# A helical minibinder against a phage tail tube protein

The starting design is an 89-residue minibinder that sets three helices against a phage tail tube protein from Actinomycetes.

Target sequence: MPAPTGAYVLRNAVVTIDSVEYANQLNKARLVPDTPIQTFRTLVPDGVVQDVDSTVWTFEISGLQINEANGLAAALREAAGTELEVTLQPKAGTGQATATFTILALDTEFGGDQGAFMTTELSLPVVGGVTFGTSA

Starting design: SPAAAEENAMFRYHMTALFNNVRALRRKGKLSVKYLKLLLDNYLRLMRADGLSLEKQQAAVDSVARKMEAVKNGEDPDADDAAFLAAHQ

Backbone model:
């Protein structure tokens, strides 16, 4: 079974960000839990330490079309500084696992404009926790 | 050296993106110590993925820590961004 041309997009996934479907622009969309940074605690005055033990989630995405004018990168740049609702369903269909969470939209600015698309990954912080469920 | 210059360029790329997002949050009145922590964790993950040295990662931590103090004190958290980037050319 040969891989289809364009195999860098998600197959049979749902990735909805701010009620807009983006799976066809992405070849990766996943939630990653992170361990709190213990060395950060020793290098910053104590006023910050109290919240560093919580699980931190990161939403990792990548794609070849992310910089197109009406694509996800433009949407994130426009929405930078706001919280966006995300639904991630790695396999489409009813009865499939879902994750619902909030991300902080970040400016994916052209600060590495010759390198913006050379990094195929974007990493977006999750605000709060993740709700896992099952698709209808 | 070419390797050090390449590392500095990747580092400046990430720190510029971080600084731009701090400014975007400020413009919307949303900058806080909580969001600075989220930004730092995000960009440290990216720096680790690019293989940047612990020295660069520590410099990012120190920069964001100063921003956190500036926010706590009602001072300008962006005041030393240009000098920071110049120091890592």
């Amino acid at each position: 079974m040969p891989a289809p041309t364009g195999a860098y997009v998600l197959r049979n996934a749902v990735v909805t960000i701010d009620s807009v479907e983006y799976a066809n622009q992405l070849n990766k969309a996943r939630l990653v839990p992170d361990t709190p940074i213990q060395t950060f605690r020793t290098l910053v005055p104590d006023g910050v330490v109290q919240d560093v033990d919580s699980t931190v989630w990161t939403f990792e995405i990548s794609g070849l079309q992310i910089n197109e004018a009406n694509g996800l990168a433009a949407a994130l740049r426009e929405a930078a500084g706001t919280e966006l609702e995300v639904t991630l369903q790695p396999k489409a269909g009813t009865g499939q696992a879902t994750a619902t969470f909030t991300i902080l939209a970040l400016d994916t600015e052209f600060g590495g404009d010759q390198g913006a698309f050379m990094t195929t990954e974007l990493s977006l912080p999750v605000v709060g926790g993740v709700t896992f469920g099952t698709s209808a | 050296s070419p390797a050090a210059a390449e590392e500095n360029a990747m580092f400046r790329y990430h720190m510029t993106a971080l600084f731009n997002n701090v400014r975007a949050l400020r413009r919307k009145g949303k900058l806080s110590v909580k969001y600075l922590k989220l930004l730092l964790d995000n960009y440290l993950r990216l720096m680790r993925a690019d293989g940047l040295s612990l020295e660069k990662q520590q410099a990012a931590v120190d920069s964001v820590a100063r921003k956190m103090e500036a926010v706590k004190n009602g001072e300008d958290p962006d005041a030393d961004d240009a000098a920071f980037l110049a120091a890592h050319q």

All structures and effects on binding described here are computed predictions, and none is a measurement. Target residues are labelled as such; all others belong to the binder.

On helix 1, Asn21 and Lys28 hydrogen-bond to the backbone of target Asp107 and Ala80, respectively, while Leu25 rests on target Gly81 and Leu104. Helix 2 lies against the target's strands. There Tyr35 hydrogen-bonds to target Glu83, Leu38 and Asn42 meet target Pro125, and Arg45 forms salt bridges with target Asp34 and Glu60. Helix 3 reaches target Leu43 through Gln58 and Val61.

## The middle of helix 2 and the face of helix 1

The first mutant combines Lys34Ile and Asn42Tyr, both on helix 2, and is predicted to weaken binding. In the starting design, Lys34 only grazes target Val127, whereas Asn42 hydrogen-bonds to both the backbone and side chain of target Ser123. The mutant cannot be placed reliably on the target, so neither mutation can be singled out, and both are dropped.

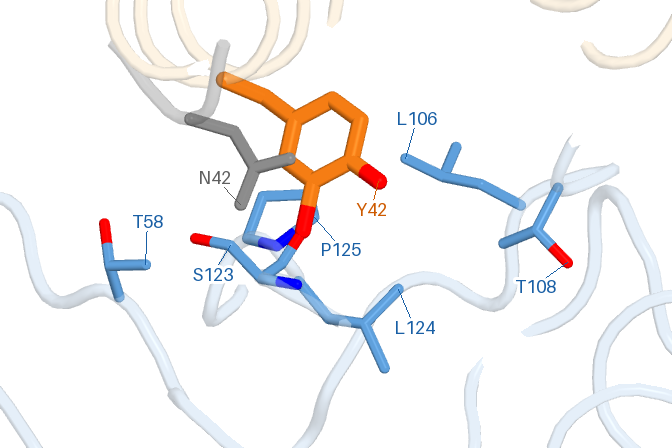
Asn42Tyr, with the old side chain in gray, the new one in orange and target residues, including Leu106, Ser123 and Pro125, in blue. Here and below, any dashes link polar atoms that lie close in one sampled model; a bond that most other predictions lack is treated as absent in the text.

Asn42Phe, made alone, is computed to be favorable. The hydrogen bonds to target Ser123 disappear, but the ring spreads over target Thr58, Leu106, Ser123, Leu124 and Pro125. The binder shifts, bringing Leu38 onto target Leu104 while drawing Lys37 away from target Phe40 and Leu39 from target Leu106. Covering this largely nonpolar patch appears to be worth more than the lost bonds. This mutant becomes the best design so far.

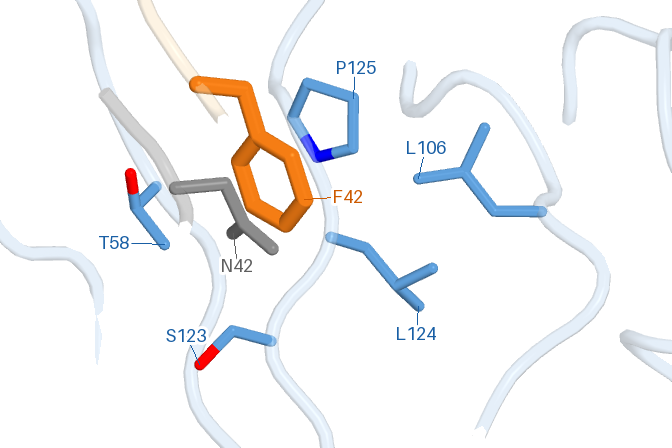
Asn42Phe among target Thr58, Leu106, Ser123, Leu124 and Pro125.

Adding Asn20Arg on helix 1 and Asp41Pro on helix 2 gives a mutant that is superior by the score. Asn20 has no steady partner, but Arg20 reaches target Asp107, forming a salt bridge and a hydrogen bond to its backbone. Pro41 gives up the aspartate's contact with target Val56, and Tyr13 gains a hydrogen bond to target Glu109. Arginine against an acidic loop is a plausible source of the gain, though the two effects are not separated. Both mutations are carried forward.

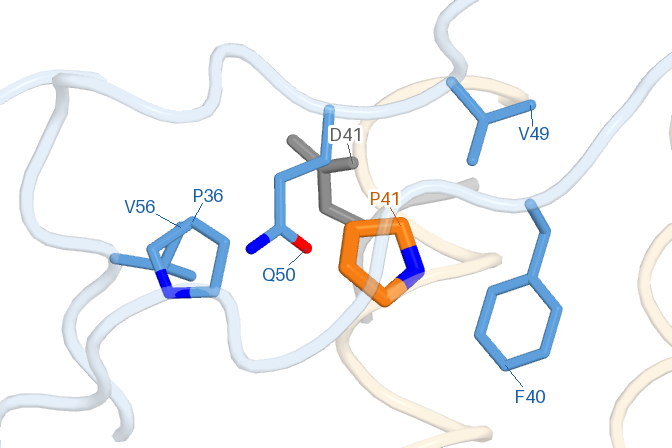
Asp41Pro, shown with target Pro36, Phe40 and Val56.

Tyr13Met on helix 1, paired with Phe42Trp, is expected to hurt severely. The pair replaces a tyrosine bonded to target Glu109 and the phenyl ring covering the patch around target Pro125, and no dependable binding arrangement emerges. Tryptophan may be too bulky for the patch, although the methionine could share the blame. Neither is kept.

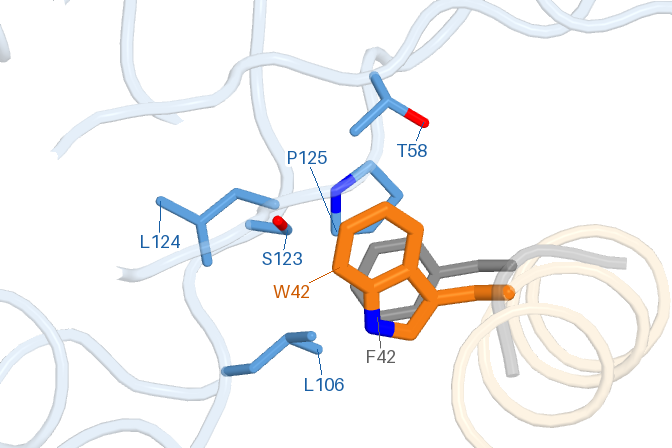
Phe42Trp beside target Thr58, Leu106 and Ser123 through Pro125.

## Side chains along the three helices

On helix 3, Gln57Phe is computed to be unfavorable. Glutamine already lies against target Phe40; phenylalanine keeps that contact and adds target Leu43, while Arg48 also settles on target Phe40. These added contacts do not explain the result. Gln57 stays.

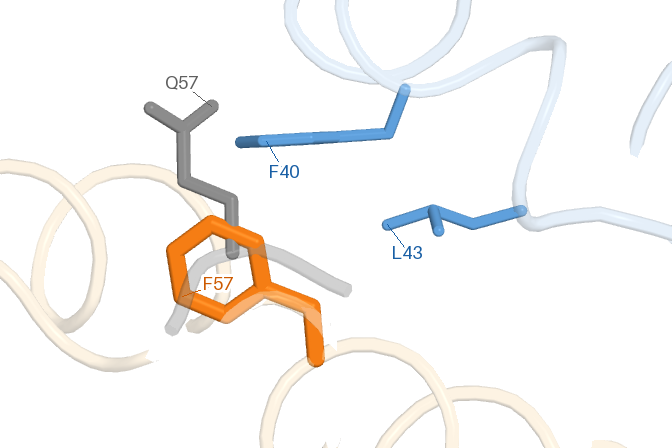
Gln57Phe with target Phe40 and Leu43.

Tyr13Phe leaves predicted binding about the same. The ring still leans on target Glu109, but without the hydroxyl it cannot hydrogen-bond to it. That bond therefore seems to contribute little, and the best design so far keeps its tyrosine.

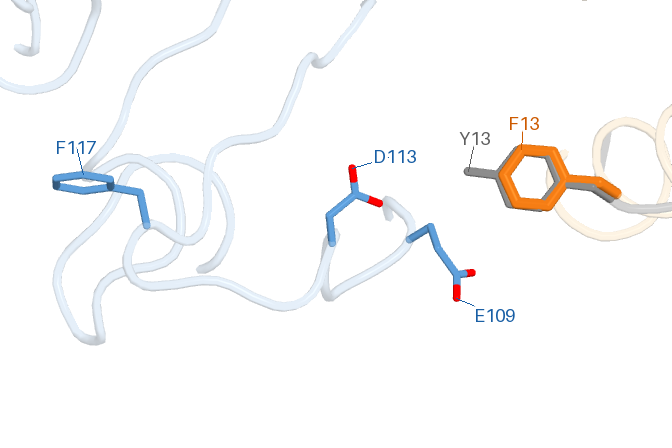
Tyr13Phe with target Glu109, Asp113 and Phe117.

The helix 2 mutant Leu39Met is inferior by the score. Leucine makes only glancing contact with target Leu104 and Leu106, and methionine brushes just the first of these. So small a difference is a poor explanation, though branched leucine may pack better within the binder. Leu39 is retained.

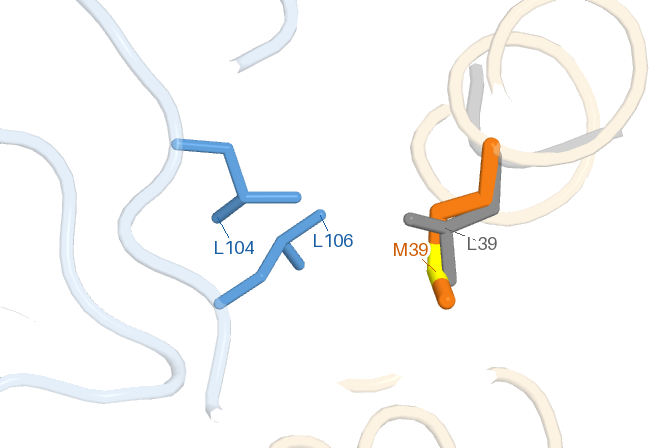
Leu39Met near target Leu104 and Leu106.

Reversing a charge on helix 3 with Arg66Glu is computed to be roughly neutral. Arginine skims target Leu43 and glutamate has no lasting contact, as suits a peripheral position. Elsewhere, Lys30 gains a hydrogen bond to the backbone of target Gly81, with no net benefit. The mutation is not adopted.

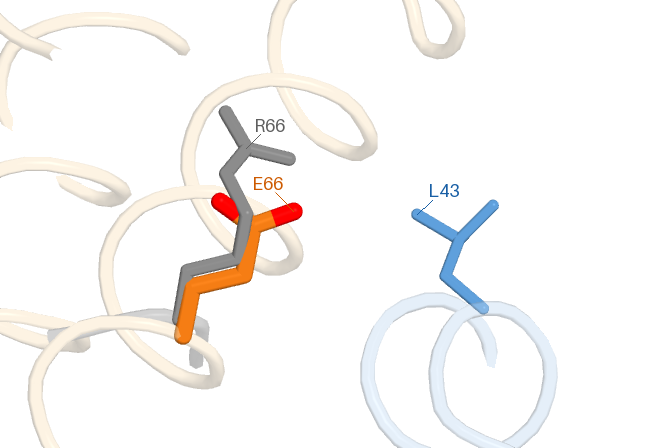
Arg66Glu and target Leu43.

## The binder's loop and the start of helix 2

Tyr35Phe is predicted to weaken binding. The ring stays against target Glu83 and Leu104, but the hydrogen bond to the glutamate is gone. Other contacts rearrange: among them, Lys34 pairs with target Glu83, Arg20 loses its salt bridge to target Asp107, and Leu25 leaves target Leu104. Since only a hydroxyl has been removed, that group probably matters, through its own bond or by steadying neighboring contacts. Tyr35 remains.

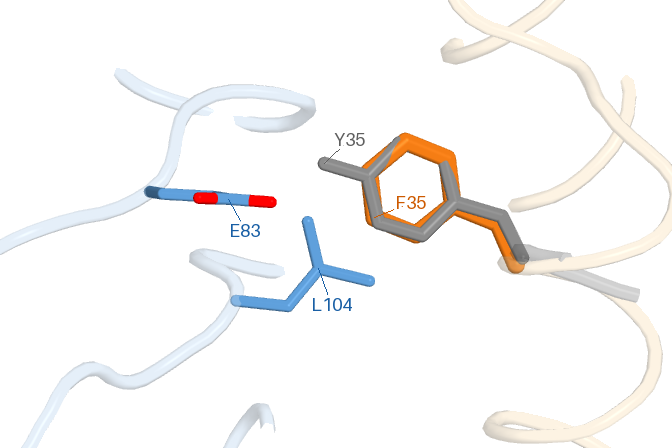
Tyr35Phe against target Glu83 and Leu104.

In the loop between helices 1 and 2, Lys30Arg is expected to help. Lysine hardly reaches target Gly81 and Thr82, whereas arginine hydrogen-bonds to the backbone of the first and lies against the second. Lys28 also gains a bond to the backbone of target Glu78, while Tyr13 loses its bond to target Glu109. The charge is unchanged, so the advantage may come from arginine's longer reach and additional hydrogen-bond donors. Arg30 joins the best design so far.

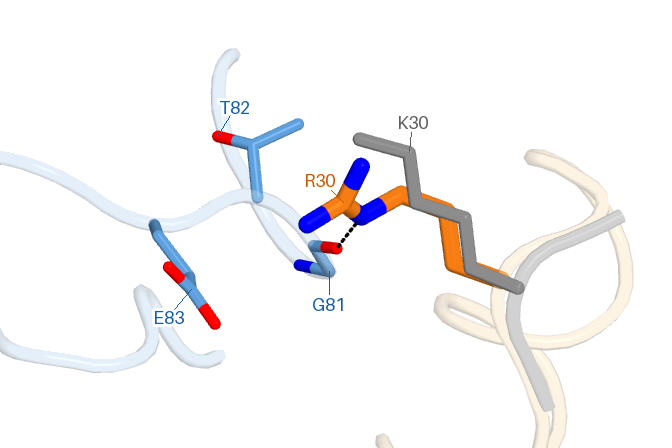
Lys30Arg alongside target Gly81, Thr82 and Glu83.

On this background, Tyr35Ile is computed to be unfavorable. Isoleucine touches target Gly81 and Leu104 but loses both the hydrogen bond and the packing with target Glu83. The binder moves: Arg30 finds the backbone of target Glu78 and Ala80, while Arg20 and Asn21 no longer rest against target Asp107. Both replacements at position 35 keep a nonpolar contact and forfeit the bond to target Glu83, which suggests that nonpolar contact alone is insufficient. Tyrosine is kept.

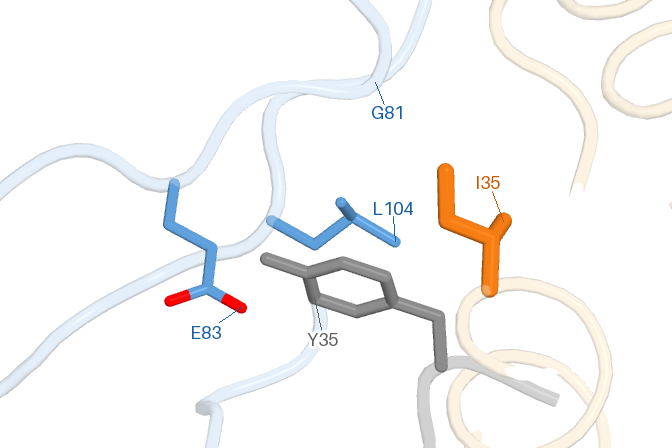
Tyr35Ile with target Gly81, Glu83 and Leu104.

## Helix 2 and its neighbor, helix 3

The triple mutant Lys34Asp, Pro41Asp and Leu46Gln is predicted to strengthen binding. Asp34 abandons the lysine's salt bridge to target Glu83, and Arg30 takes it over. The restored Asp41 touches target Ile37, while Gln46 loses the leucine's faint contact with target Ser123. Arg45 trades its salt bridge with target Glu60 for contact with target Ile37 and a hydrogen bond to the backbone of target Thr35. Packing is lost between Phe42 and target Thr58, and between Lys28 and target Ala80.

Proline lacks the backbone hydrogen-bond donor that a helix uses, so removing it may relieve strain, but no single mutation can be credited. All three are carried forward.

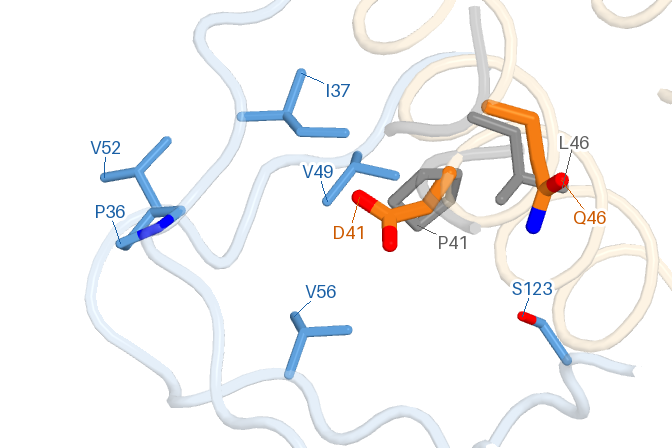
Pro41Asp and Leu46Gln, with target residues including Ile37, Val56 and Ser123.

Lys37Thr makes little difference by the score. Threonine sits more closely against target Val48 than lysine does, and Val61 gains contact with target Leu43, but Arg30 loses its salt bridge to target Glu83. These changes may be minor or may cancel. Lys37 stays.

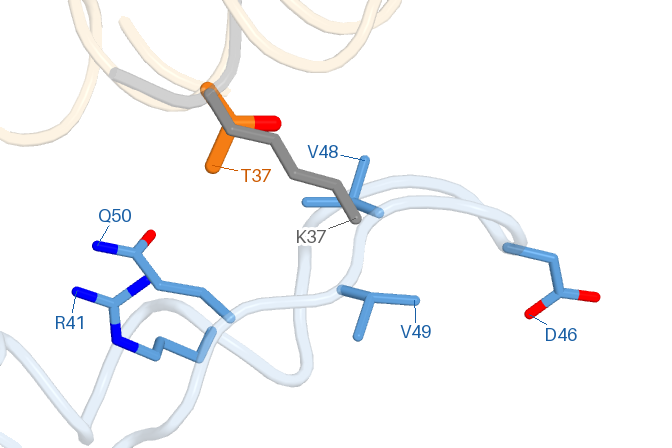
Lys37Thr near target Asp46, Val48 and Val49.

Phe42His together with Asn73Gln is expected neither to help nor to hurt. Histidine keeps the ring contacts with target Ser123, Leu124 and Pro125, loses target Leu106, and adds a hydrogen bond to the backbone of target Ser123. Position 73, on helix 3, has no steady target contact in either form. A smaller, polar ring thus seems an acceptable substitute, perhaps because its bond offsets the lost packing. The best design so far is unchanged.

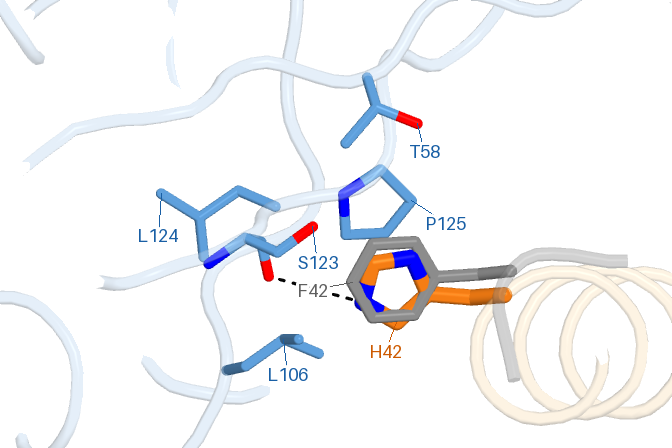
Phe42His among target Thr58, Leu106, Ser123, Leu124 and Pro125.

With Ala65Leu on helix 3, predicted binding is essentially level. Leucine reaches target Pro45 and Val48, which alanine does not, and new hydrogen bonds link Arg48 to target Thr39 and Gln58 to the backbone of target Leu43. Against this, Arg30 loses its salt bridge and Asp41 leaves target Ile37. The contacts seem to be redistributed without profit, and alanine is retained.

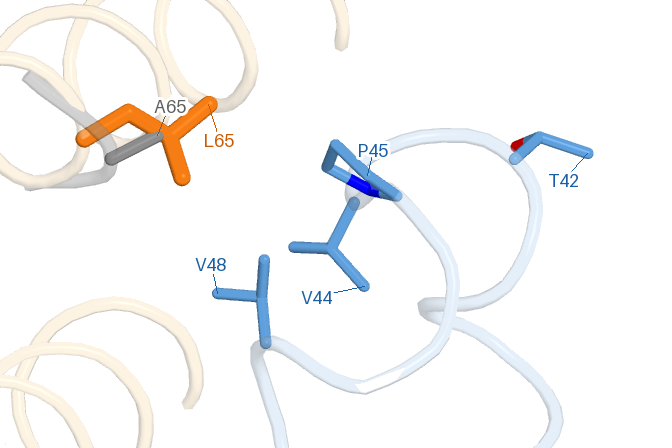
Ala65Leu with target Thr42, Val44, Pro45 and Val48.

One turn away, Val61Glu is computed to be about neutral. Valine rests on target Phe40, whereas glutamate finds no steady partner. Asp41 and Arg45 both leave target Ile37, and Arg45 exchanges its hydrogen bond to target Thr35 for one to target Thr58. The lost contacts appear dispensable or replaceable, and the mutation is set aside.

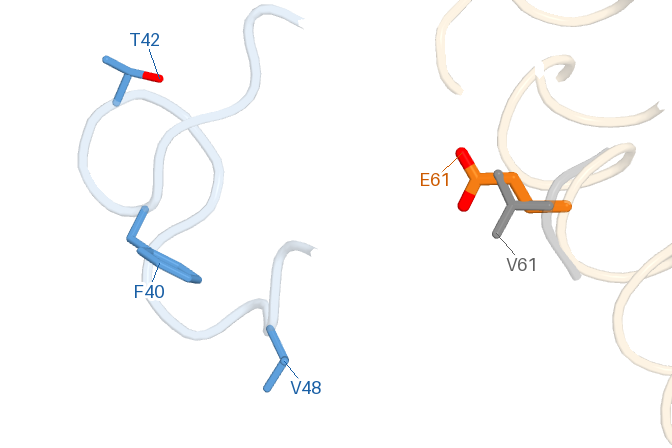
Val61Glu near target Phe40, Thr42 and Val48.

Phe42Ile is predicted to weaken binding greatly. Isoleucine still meets target Ser123 and Pro125 but not target Leu106 or Leu124. The binder shifts, and Arg45 loses its contacts with target Thr35, Ile37 and Val56. Hydrophobicity alone evidently does not satisfy this site: a short, β-branched side chain probably cannot lie across the patch as a flat ring does. Phe42 is kept.

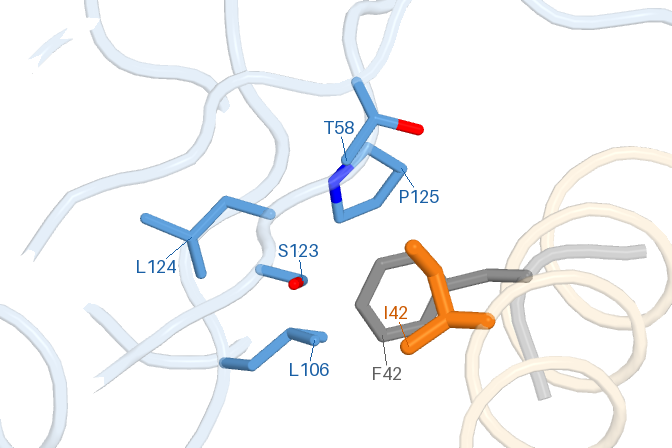
Phe42Ile beside target Thr58, Leu106 and Ser123 through Pro125.

A mutant carrying Arg45Phe, Gln46Met and Ala65Glu is inferior by the score. Phe45 touches target Asp34 and Thr58 but can make neither the arginine's salt bridge to that aspartate nor its hydrogen bond to target Thr35. Met46 adds contact with target Ser123, and Glu65 remains without a partner. Arg48 takes up the pairing with target Asp34, but both it and Asp41 leave target Ile37, and Arg30 loses its salt bridge. Removing arginine from an acidic site is a reasonable suspect, although it is not tested alone. None of the three is kept.

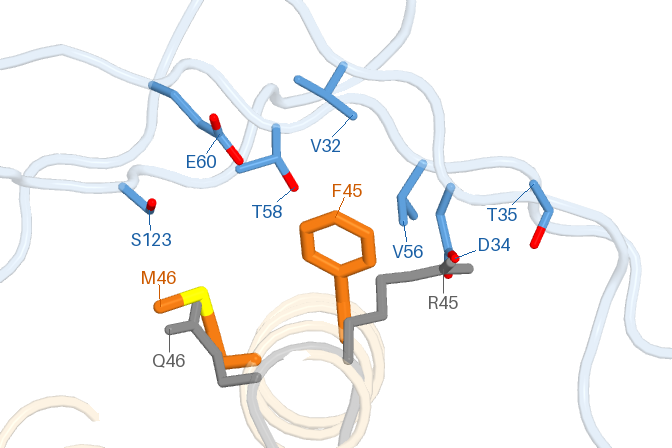
Arg45Phe and Gln46Met, with target residues including Asp34, Thr35, Thr58 and Ser123.

## The interface as a whole

The best design overall differs from the start by Asn20Arg, Lys30Arg, Lys34Asp, Asn42Phe and Leu46Gln. It is far superior to the starting design by the score, and its interface is predicted with confidence.

Final design: SPAAAEENAMFRYHMTALFRNVRALRRKGRLSVDYLKLLLDFYLRQMRADGLSLEKQQAAVDSVARKMEAVKNGEDPDADDAAFLAAHQ

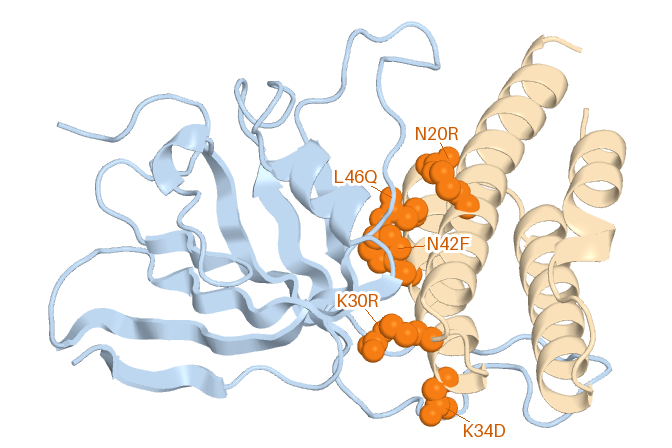
The whole final complex, with the target in pale blue, the binder in pale orange and the side chains that differ from the start as orange spheres.

The predictions favor a flat ring of moderate size at position 42, over target Ser123 to Pro125: phenylalanine, with histidine apparently comparable. At position 35 they favor tyrosine, which covers target Leu104 while bonding to target Glu83. Leu25 and Leu38 supply the surrounding nonpolar contact.

Around this center, they favor arginine facing exposed backbone and acidic side chains. The evidence is direct for position 30, at target Gly81. It comes only from combined mutations for position 20, at target Asp107, and position 45, at target Asp34.

The predictions disfavor isoleucine at 42, loss of the hydroxyl at 35, methionine at 39 and phenylalanine at 57. Tyrosine or tryptophan at 42 and phenylalanine at 45 are also suspect, though each appears only alongside other mutations. Extra nonpolar contact from helix 3 brings no predicted gain in the mutants tried.